# Fitting a nanobody to an enoyl-CoA hydratase

A phenylalanine sits on a strand of (R)-specific enoyl-CoA hydratase, just ahead of a loop with two consecutive glycines. What does a nanobody need to settle on this part of the target? Every structure and binding effect here comes from computation, and none is an experimental finding.

Target: MSAQSLEVGQKARLSKRFGAAEVAAFAALSEDFNPLHLDPAFAATTAFERPIVHGMLLASLFSGLLGQQLPGKGSIYLGQSLSFKLPVFVGDEVTAEVEVTALREDKPIATLTTRIFTQGGALAVTGEAVVKLP

Starting nanobody: QVQLVESGGGLVQSGDSLRLSCTASGRTSRIYQMGWYRQAPGKRRELVADISIDGSTDYADSVKGRFTISRDNTKDTVYLQMNSLKPEDTAVYYCNAAAKGRSDPYWGKGTQVTVSS

Predicted structure:
């Protein structure tokens, strides 16, 4: 199989559901036990009214996409910006997408737009990744 | 329940401008975010622009510098100012609104924008 060069506009996607078990595991790993993510009674008192997935757990899907699909294995994550636009509720399926937006000619470095869409297709997370190519 | 009505679509020439509006009615106090998406024939629906309740905005790369999203003082209407239109902007433009406690946003029925060369 020949290696394929990256092209601007190339995309990859990943869909995943984050239920209560996944959120609890991330809380343990991250030390983020904010009841907004874990306690339905607490969440009911907030503007969200239901528990929401940690923004950083959602963003973790970009690491999976970049490391497994585009650019893929051997990629080194150099930087990431994030903006959290909408909540994602515990139990919902999201779709993460990365898109190559720039390739440097002088170094093996790519810039990608990174986005998460809610179950209903609205933008929940947006940002930009910089990676070193394998 | 929230209903969204888009208006302002039409047929224009390349280089022209259009202004789309979307008005929300019903239980609008529950809305966090409104946005514009578009779908060209044979393509996926894609983000154009959104505006959060705090006024922050996001734009697709293909429209940055040409399109501007804004919201009126009543908070129930959002606008999309589309300048320097190109044939590749031809699509049905959909308004959406994300609301408290809902997994699925509300969607409008869409308004057609056609840009001829």

Numbering runs sequentially along each chain rather than by an antibody scheme. Every change is in the binder, and each mutant is built on and compared with the incumbent, the best design so far. The first incumbent, the starting nanobody, has no reliable pose on the target.

## Mutant 1

How would you describe the impact of Tyr32→Phe + Tyr59→Arg on binding?

Prediction: Negative, most likely. CDR1 loses a hydroxyl and CDR2 gains a positive charge, but with neither design convincingly docked, contacts cannot say why.

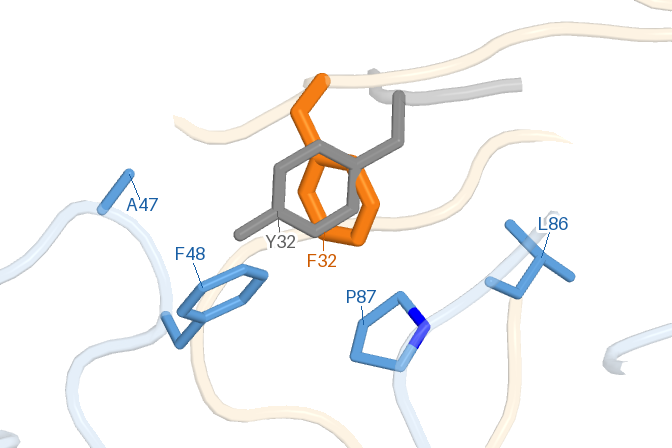
Tyr32→Phe near target Leu86 and Pro87, with the old side chain gray, the new one orange and target residues blue. Dashes in these pictures mark polar contacts in a single prediction; the description keeps to bonds found in a majority of the models.

## Mutant 2

Should we expect Thr57→Trp + Asp104→Thr to leave binding intact, or change it?

Prediction: Change it, for the worse. CDR2 gains bulk and CDR3 loses a charge, again without a dependable pose to interpret.

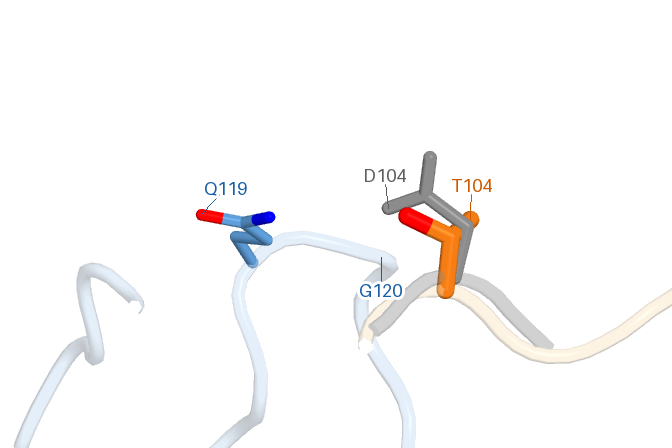
Asp104→Thr near target Gln119 and Gly120.

## Mutant 3

True or false: Arg102→Asp + Pro105→Ser would cost the binder some of its binding.

Prediction: False; it gains a great deal. A credible pose appears. In CDR3, Ser105 hydrogen-bonds to the backbone of target Gly120, while Asp102 grazes target Phe89. Serine can donate hydrogen bonds where proline cannot, and the charge reversal may suit the target's nearby Arg50, but the effects cannot be separated. This becomes the incumbent.

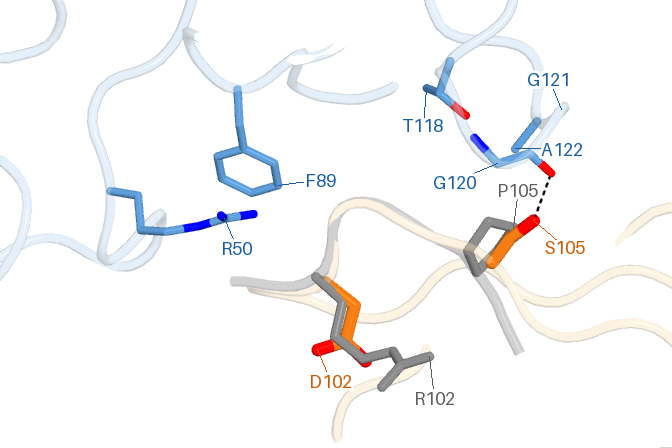
Arg102→Asp + Pro105→Ser near target Arg50, Phe89 and Gly120.

## Mutant 4

True or false: relative to the incumbent, Gln33→Asn would favor binding.

Prediction: False; it strongly disfavors binding. Both CDR1 amides rest against target Leu86, but the shorter asparagine loses glutamine's hydrogen bond to the target's Leu123 backbone. Having no replacement bond here may be the cost.

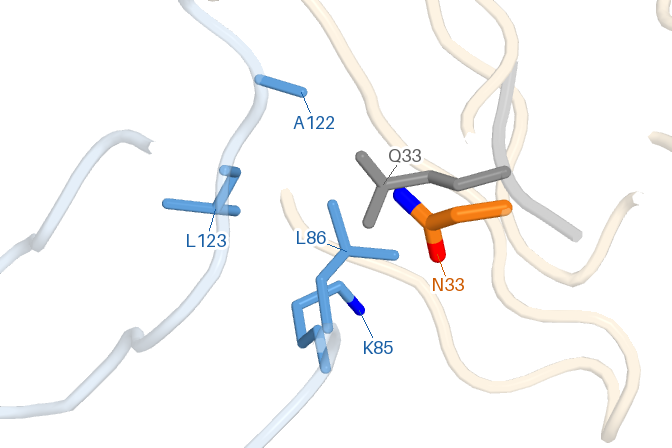
Gln33→Asn near target Leu86 and Leu123.

## Mutant 5

What does Ala98→Lys do to the interaction?

Prediction: It loosens it severely. Ala98 in CDR3 sits against target Leu86, and with lysine no reliable pose remains. A long, charged side chain probably fits poorly in that greasy spot.

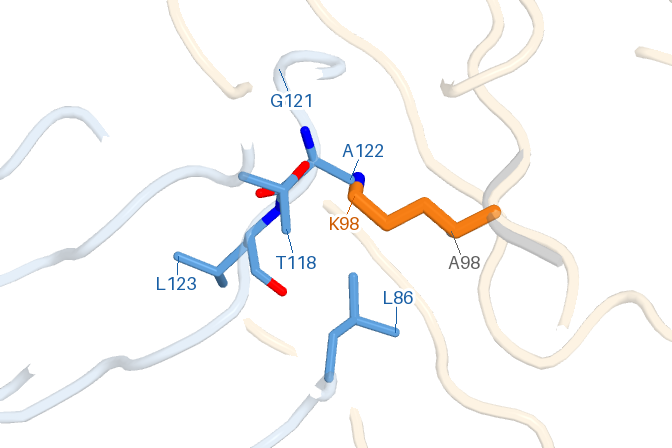
Ala98→Lys overlaid on the incumbent's pose, near target Leu86 and Leu123.

## Mutant 6

Would Asp50→Phe + Ser103→Arg disrupt binding?

Prediction: Yes, badly, and the pose becomes uncertain. Asp50 in CDR2 only brushes target Lys85 and Leu123, whereas Ser103 in CDR3 hydrogen-bonds to target Arg50 and Asp92. Either larger replacement could crowd the interface.

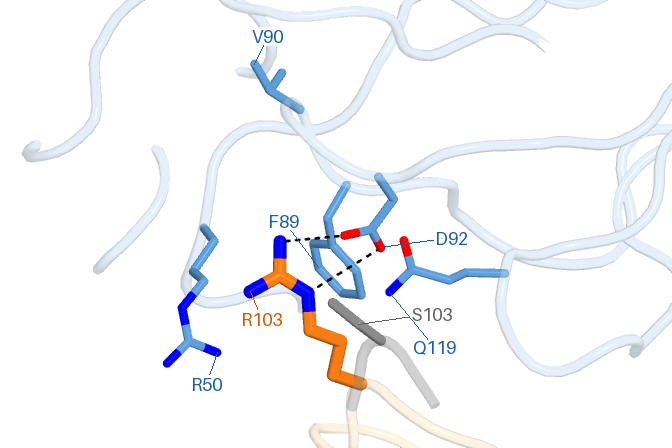
Ser103→Arg near target Arg50 and Asp92.

## Mutant 7

How would you describe the impact of Ser52→Asn + Asp58→His?

Prediction: Strongly negative, most likely, with no trustworthy pose left. In CDR2, Ser52 merely skims target Lys85, but Asp58 forms a salt bridge with target Arg115, hydrogen-bonds to Thr126, and packs against Leu123 and Thr126. Losing that carboxylate is the likelier culprit, though it is not tested alone.

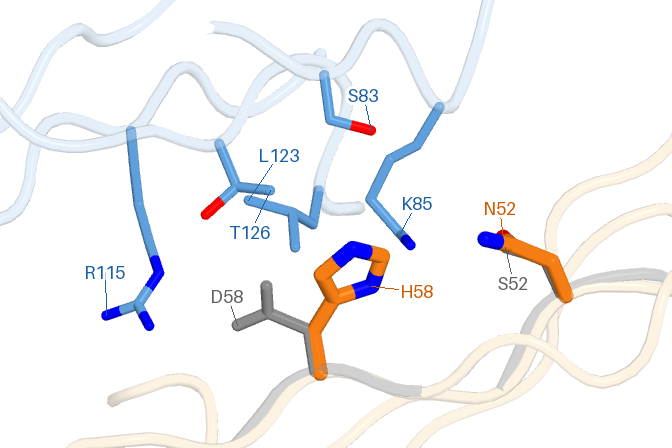
Ser52→Asn + Asp58→His overlaid on the incumbent's pose, near target Lys85, Arg115 and Thr126.

## Mutant 8

Should we expect Asn96→Gly to leave binding intact, or change it?

Prediction: Change it, much for the worse. Asn96, at the base of CDR3, lightly touches target Gly120 and Ala122; glycine holds no lasting contact. Binder Ser103 gains a backbone hydrogen bond with Gly120, but framework Tyr37 comes off target Phe117. Asparagine may therefore support the surrounding structure.

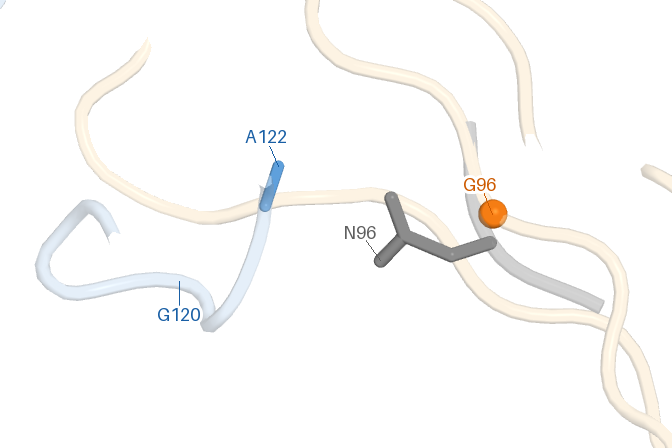
Asn96→Gly near target Gly120 and Ala122.

## Mutant 9

True or false: Tyr32→Leu would cost the binder some of its binding.

Prediction: False; it gains binding. Tyrosine lies against target Leu86 and Pro87, leucine against Leu86 alone. Binder Ser103 gains the backbone bond with target Gly120, and binder Asp58 stops packing against target Thr126. Perhaps the smaller hydrophobic side chain lets the nanobody seat better. Leu32 joins the incumbent.

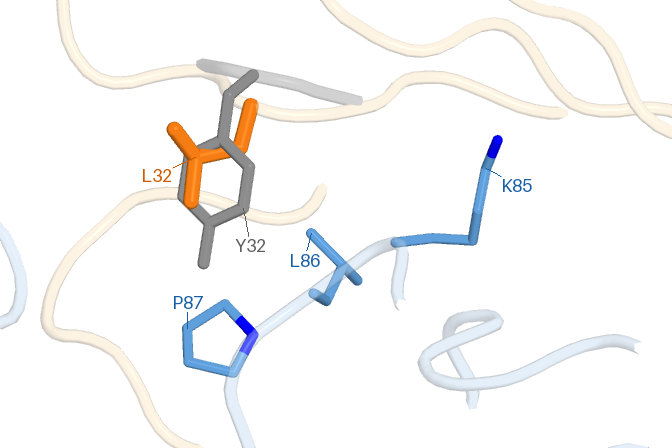
Tyr32→Leu near target Leu86 and Pro87.

## Mutant 10

True or false: Asp102→Tyr + Ser103→Gly would favor binding.

Prediction: False; it disfavors binding. Tyr102 leans on target Arg50, and binder Asp58 and Asp61 gain packing against target Thr126 and Thr101, respectively. However, Gly103 gives up serine's hydrogen bonds to target Arg50, Asp92 and Gly120, which plausibly outweighs those gains.

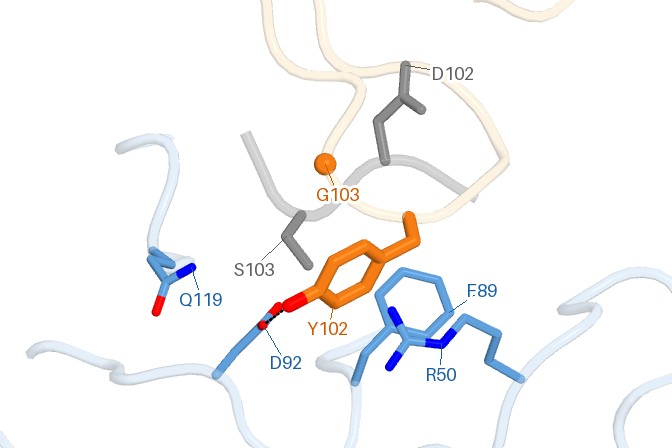
Asp102→Tyr + Ser103→Gly near target Arg50, Phe89 and Asp92.

## Mutant 11

What does Gly101→Asn + Asp102→Leu do to the interaction?

Prediction: Nothing notable; it holds. Position 101 in CDR3 trades a backbone hydrogen bond to target Arg50 for packing against target Glu49, possibly an even exchange. Leu102, like aspartate, only grazes target Phe89. The incumbent stays.

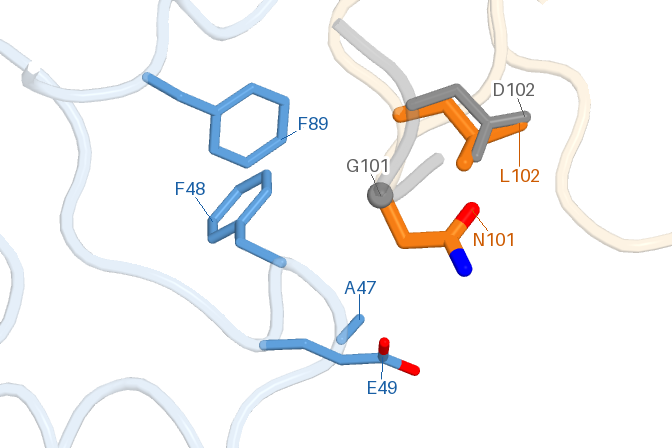
Gly101→Asn + Asp102→Leu near target Glu49 and Phe89.

## Mutant 12

Would Tyr59→Phe + Asp102→Ser disrupt binding?

Prediction: Yes, severely. Yet position 59 keeps its backbone hydrogen bond to target Arg115, and position 102 still brushes target Phe89. The contacts do not explain this loss.

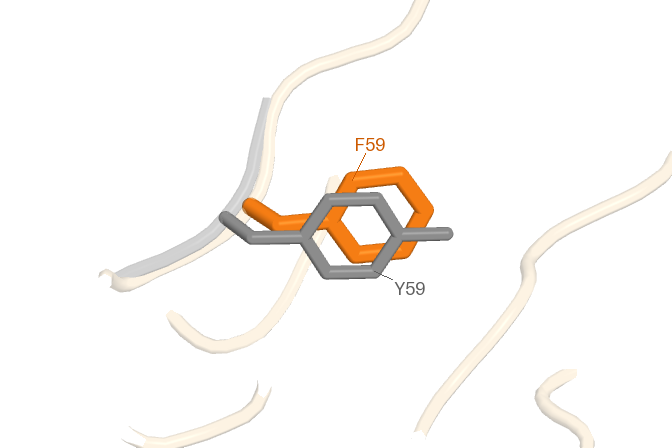
Tyr59→Phe, with no target residue near enough to draw.

## Mutant 13

How would you describe the impact of Gln33→Asn + Ile53→Ser?

Prediction: Positive, most likely. Asn33 stays against target Leu86 and swaps glutamine's bond to the Leu123 backbone for one to the target's Lys85 backbone. Neither CDR2 residue at 53 makes steady contact. Framework Asp61 loses a hydrogen bond to target Thr113, but leaves the like-charged target Glu99 and settles against Thr101.

Unlike in mutant 4, asparagine finds a new partner, perhaps helped by Leu32 or Ser53. Both changes enter the incumbent.

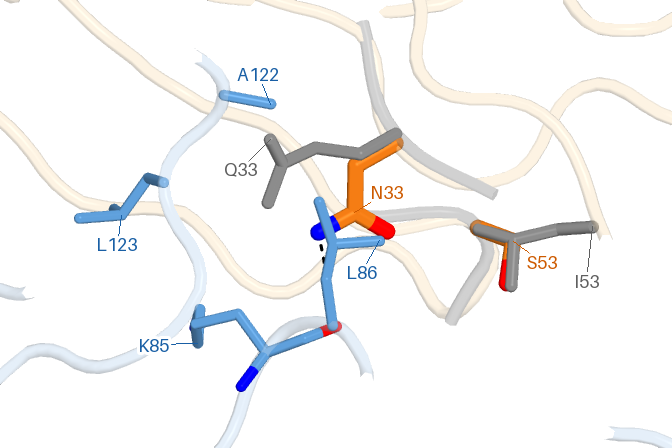
Gln33→Asn + Ile53→Ser near target Lys85, Leu86 and Leu123.

## Mutant 14

Should we expect Asp102→Val to leave binding intact, or change it?

Prediction: Leave it intact. Both side chains just skim target Arg50 and Phe89, while binder Asp104 gains a hydrogen bond to target Gln119. A negative charge at 102 seems dispensable, though the incumbent keeps it.

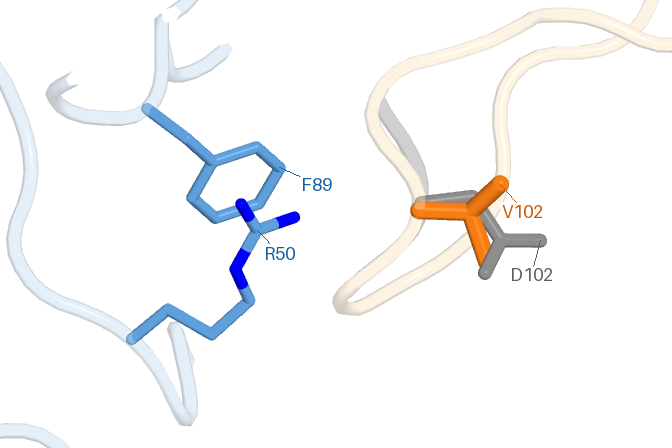
Asp102→Val near target Arg50 and Phe89.

## Mutant 15

True or false: Leu32→Phe + Asn96→Phe would cost the binder some of its binding.

Prediction: True, much is lost, along with any reliable pose. Rings replace the leucine against target Leu86 and the asparagine beside target Gly120 and Ala122. Crowding is plausible, but neither change can be blamed alone.

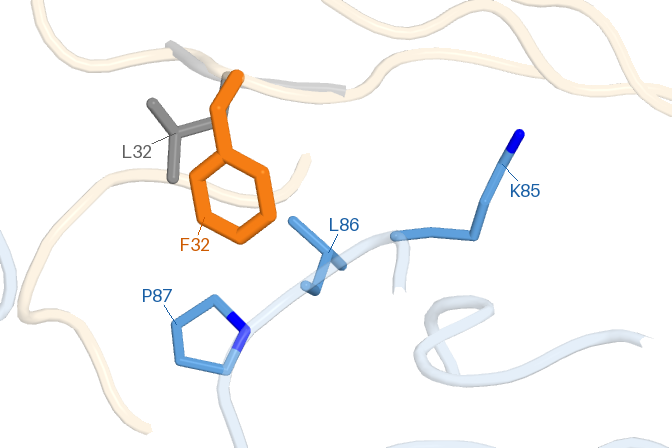
Leu32→Phe overlaid on the incumbent's pose, near target Leu86 and Pro87.

## Mutant 16

True or false: Ser103→Gly would favor binding.

Prediction: False; it strongly disfavors binding. Hydrogen bonds to target Arg50, Asp92 and Gly120 fade to light touches. Binder Lys100 also leaves target Ala47, and binder Gly101 loses its bond to Arg50. This single change suggests that serine anchors the CDR3 loop.

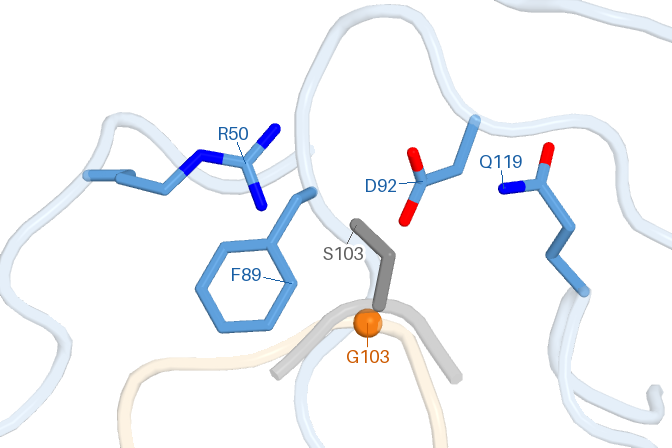
Ser103→Gly near target Arg50 and Asp92.

## Mutant 17

What does Asn33→Gln + Asp102→Arg do to the interaction?

Prediction: It loosens it sharply. Gln33 returns from the target's Lys85 backbone to that of Leu123, and Arg102 only grazes target Phe89. Binder Leu32 gains contact with target Pro87, binder Asp58 with Lys85, and binder Asp50 forms a salt bridge with that lysine.

However, framework Tyr37 and Leu47 stop packing against target Phe117 and Arg115, respectively, and framework Glu46 loses its salt bridge to target Lys11. The nanobody seems to shift at the framework's expense, though either change could be responsible.

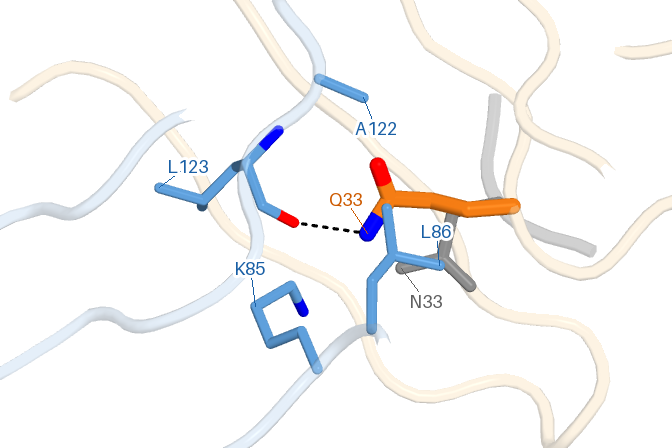
Asn33→Gln near target Lys85, Leu86 and Leu123.

## What this target wants

The best design is mutant 13, carrying Tyr32→Leu + Gln33→Asn + Ile53→Ser + Arg102→Asp + Pro105→Ser. It has a confident modelled interface and is predicted to bind far better than the start.

Final nanobody: QVQLVESGGGLVQSGDSLRLSCTASGRTSRILNMGWYRQAPGKRRELVADISSDGSTDYADSVKGRFTISRDNTKDTVYLQMNSLKPEDTAVYYCNAAAKGDSDSYWGKGTQVTVSS

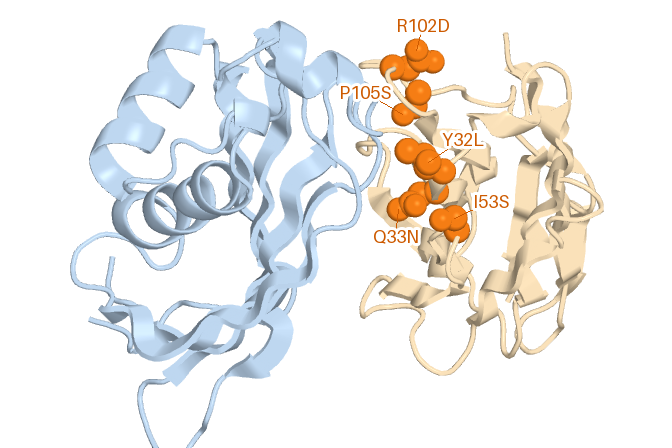
The final complex, with the target pale blue, the binder pale orange and side chains that differ from the start as orange spheres.

The predictions favor compact side chains around target Leu86: binder Leu32, Ala98 and an amide at 33 that finds a backbone partner, here asparagine alongside Ser53. In CDR3 they favor Ser103, bonded to target Arg50, Asp92 and Gly120, with Asn96 and Ser105 near the glycine loop. Position 102 tolerates aspartate or valine.

The modelled interface also rests on positions never changed alone. Framework Tyr37 and Leu47 offer hydrophobic surface to target Phe117, Glu46 offers an acid to target Lys11, and Asp58 in CDR2 lies against target Leu123.

The predictions argue against lysine at 98 and glycine at 96 or 103. From paired changes only, they also caution against arginine at 102 or 103, phenylalanine at 32, 50 or 96, and replacing Asp58 or Tyr59.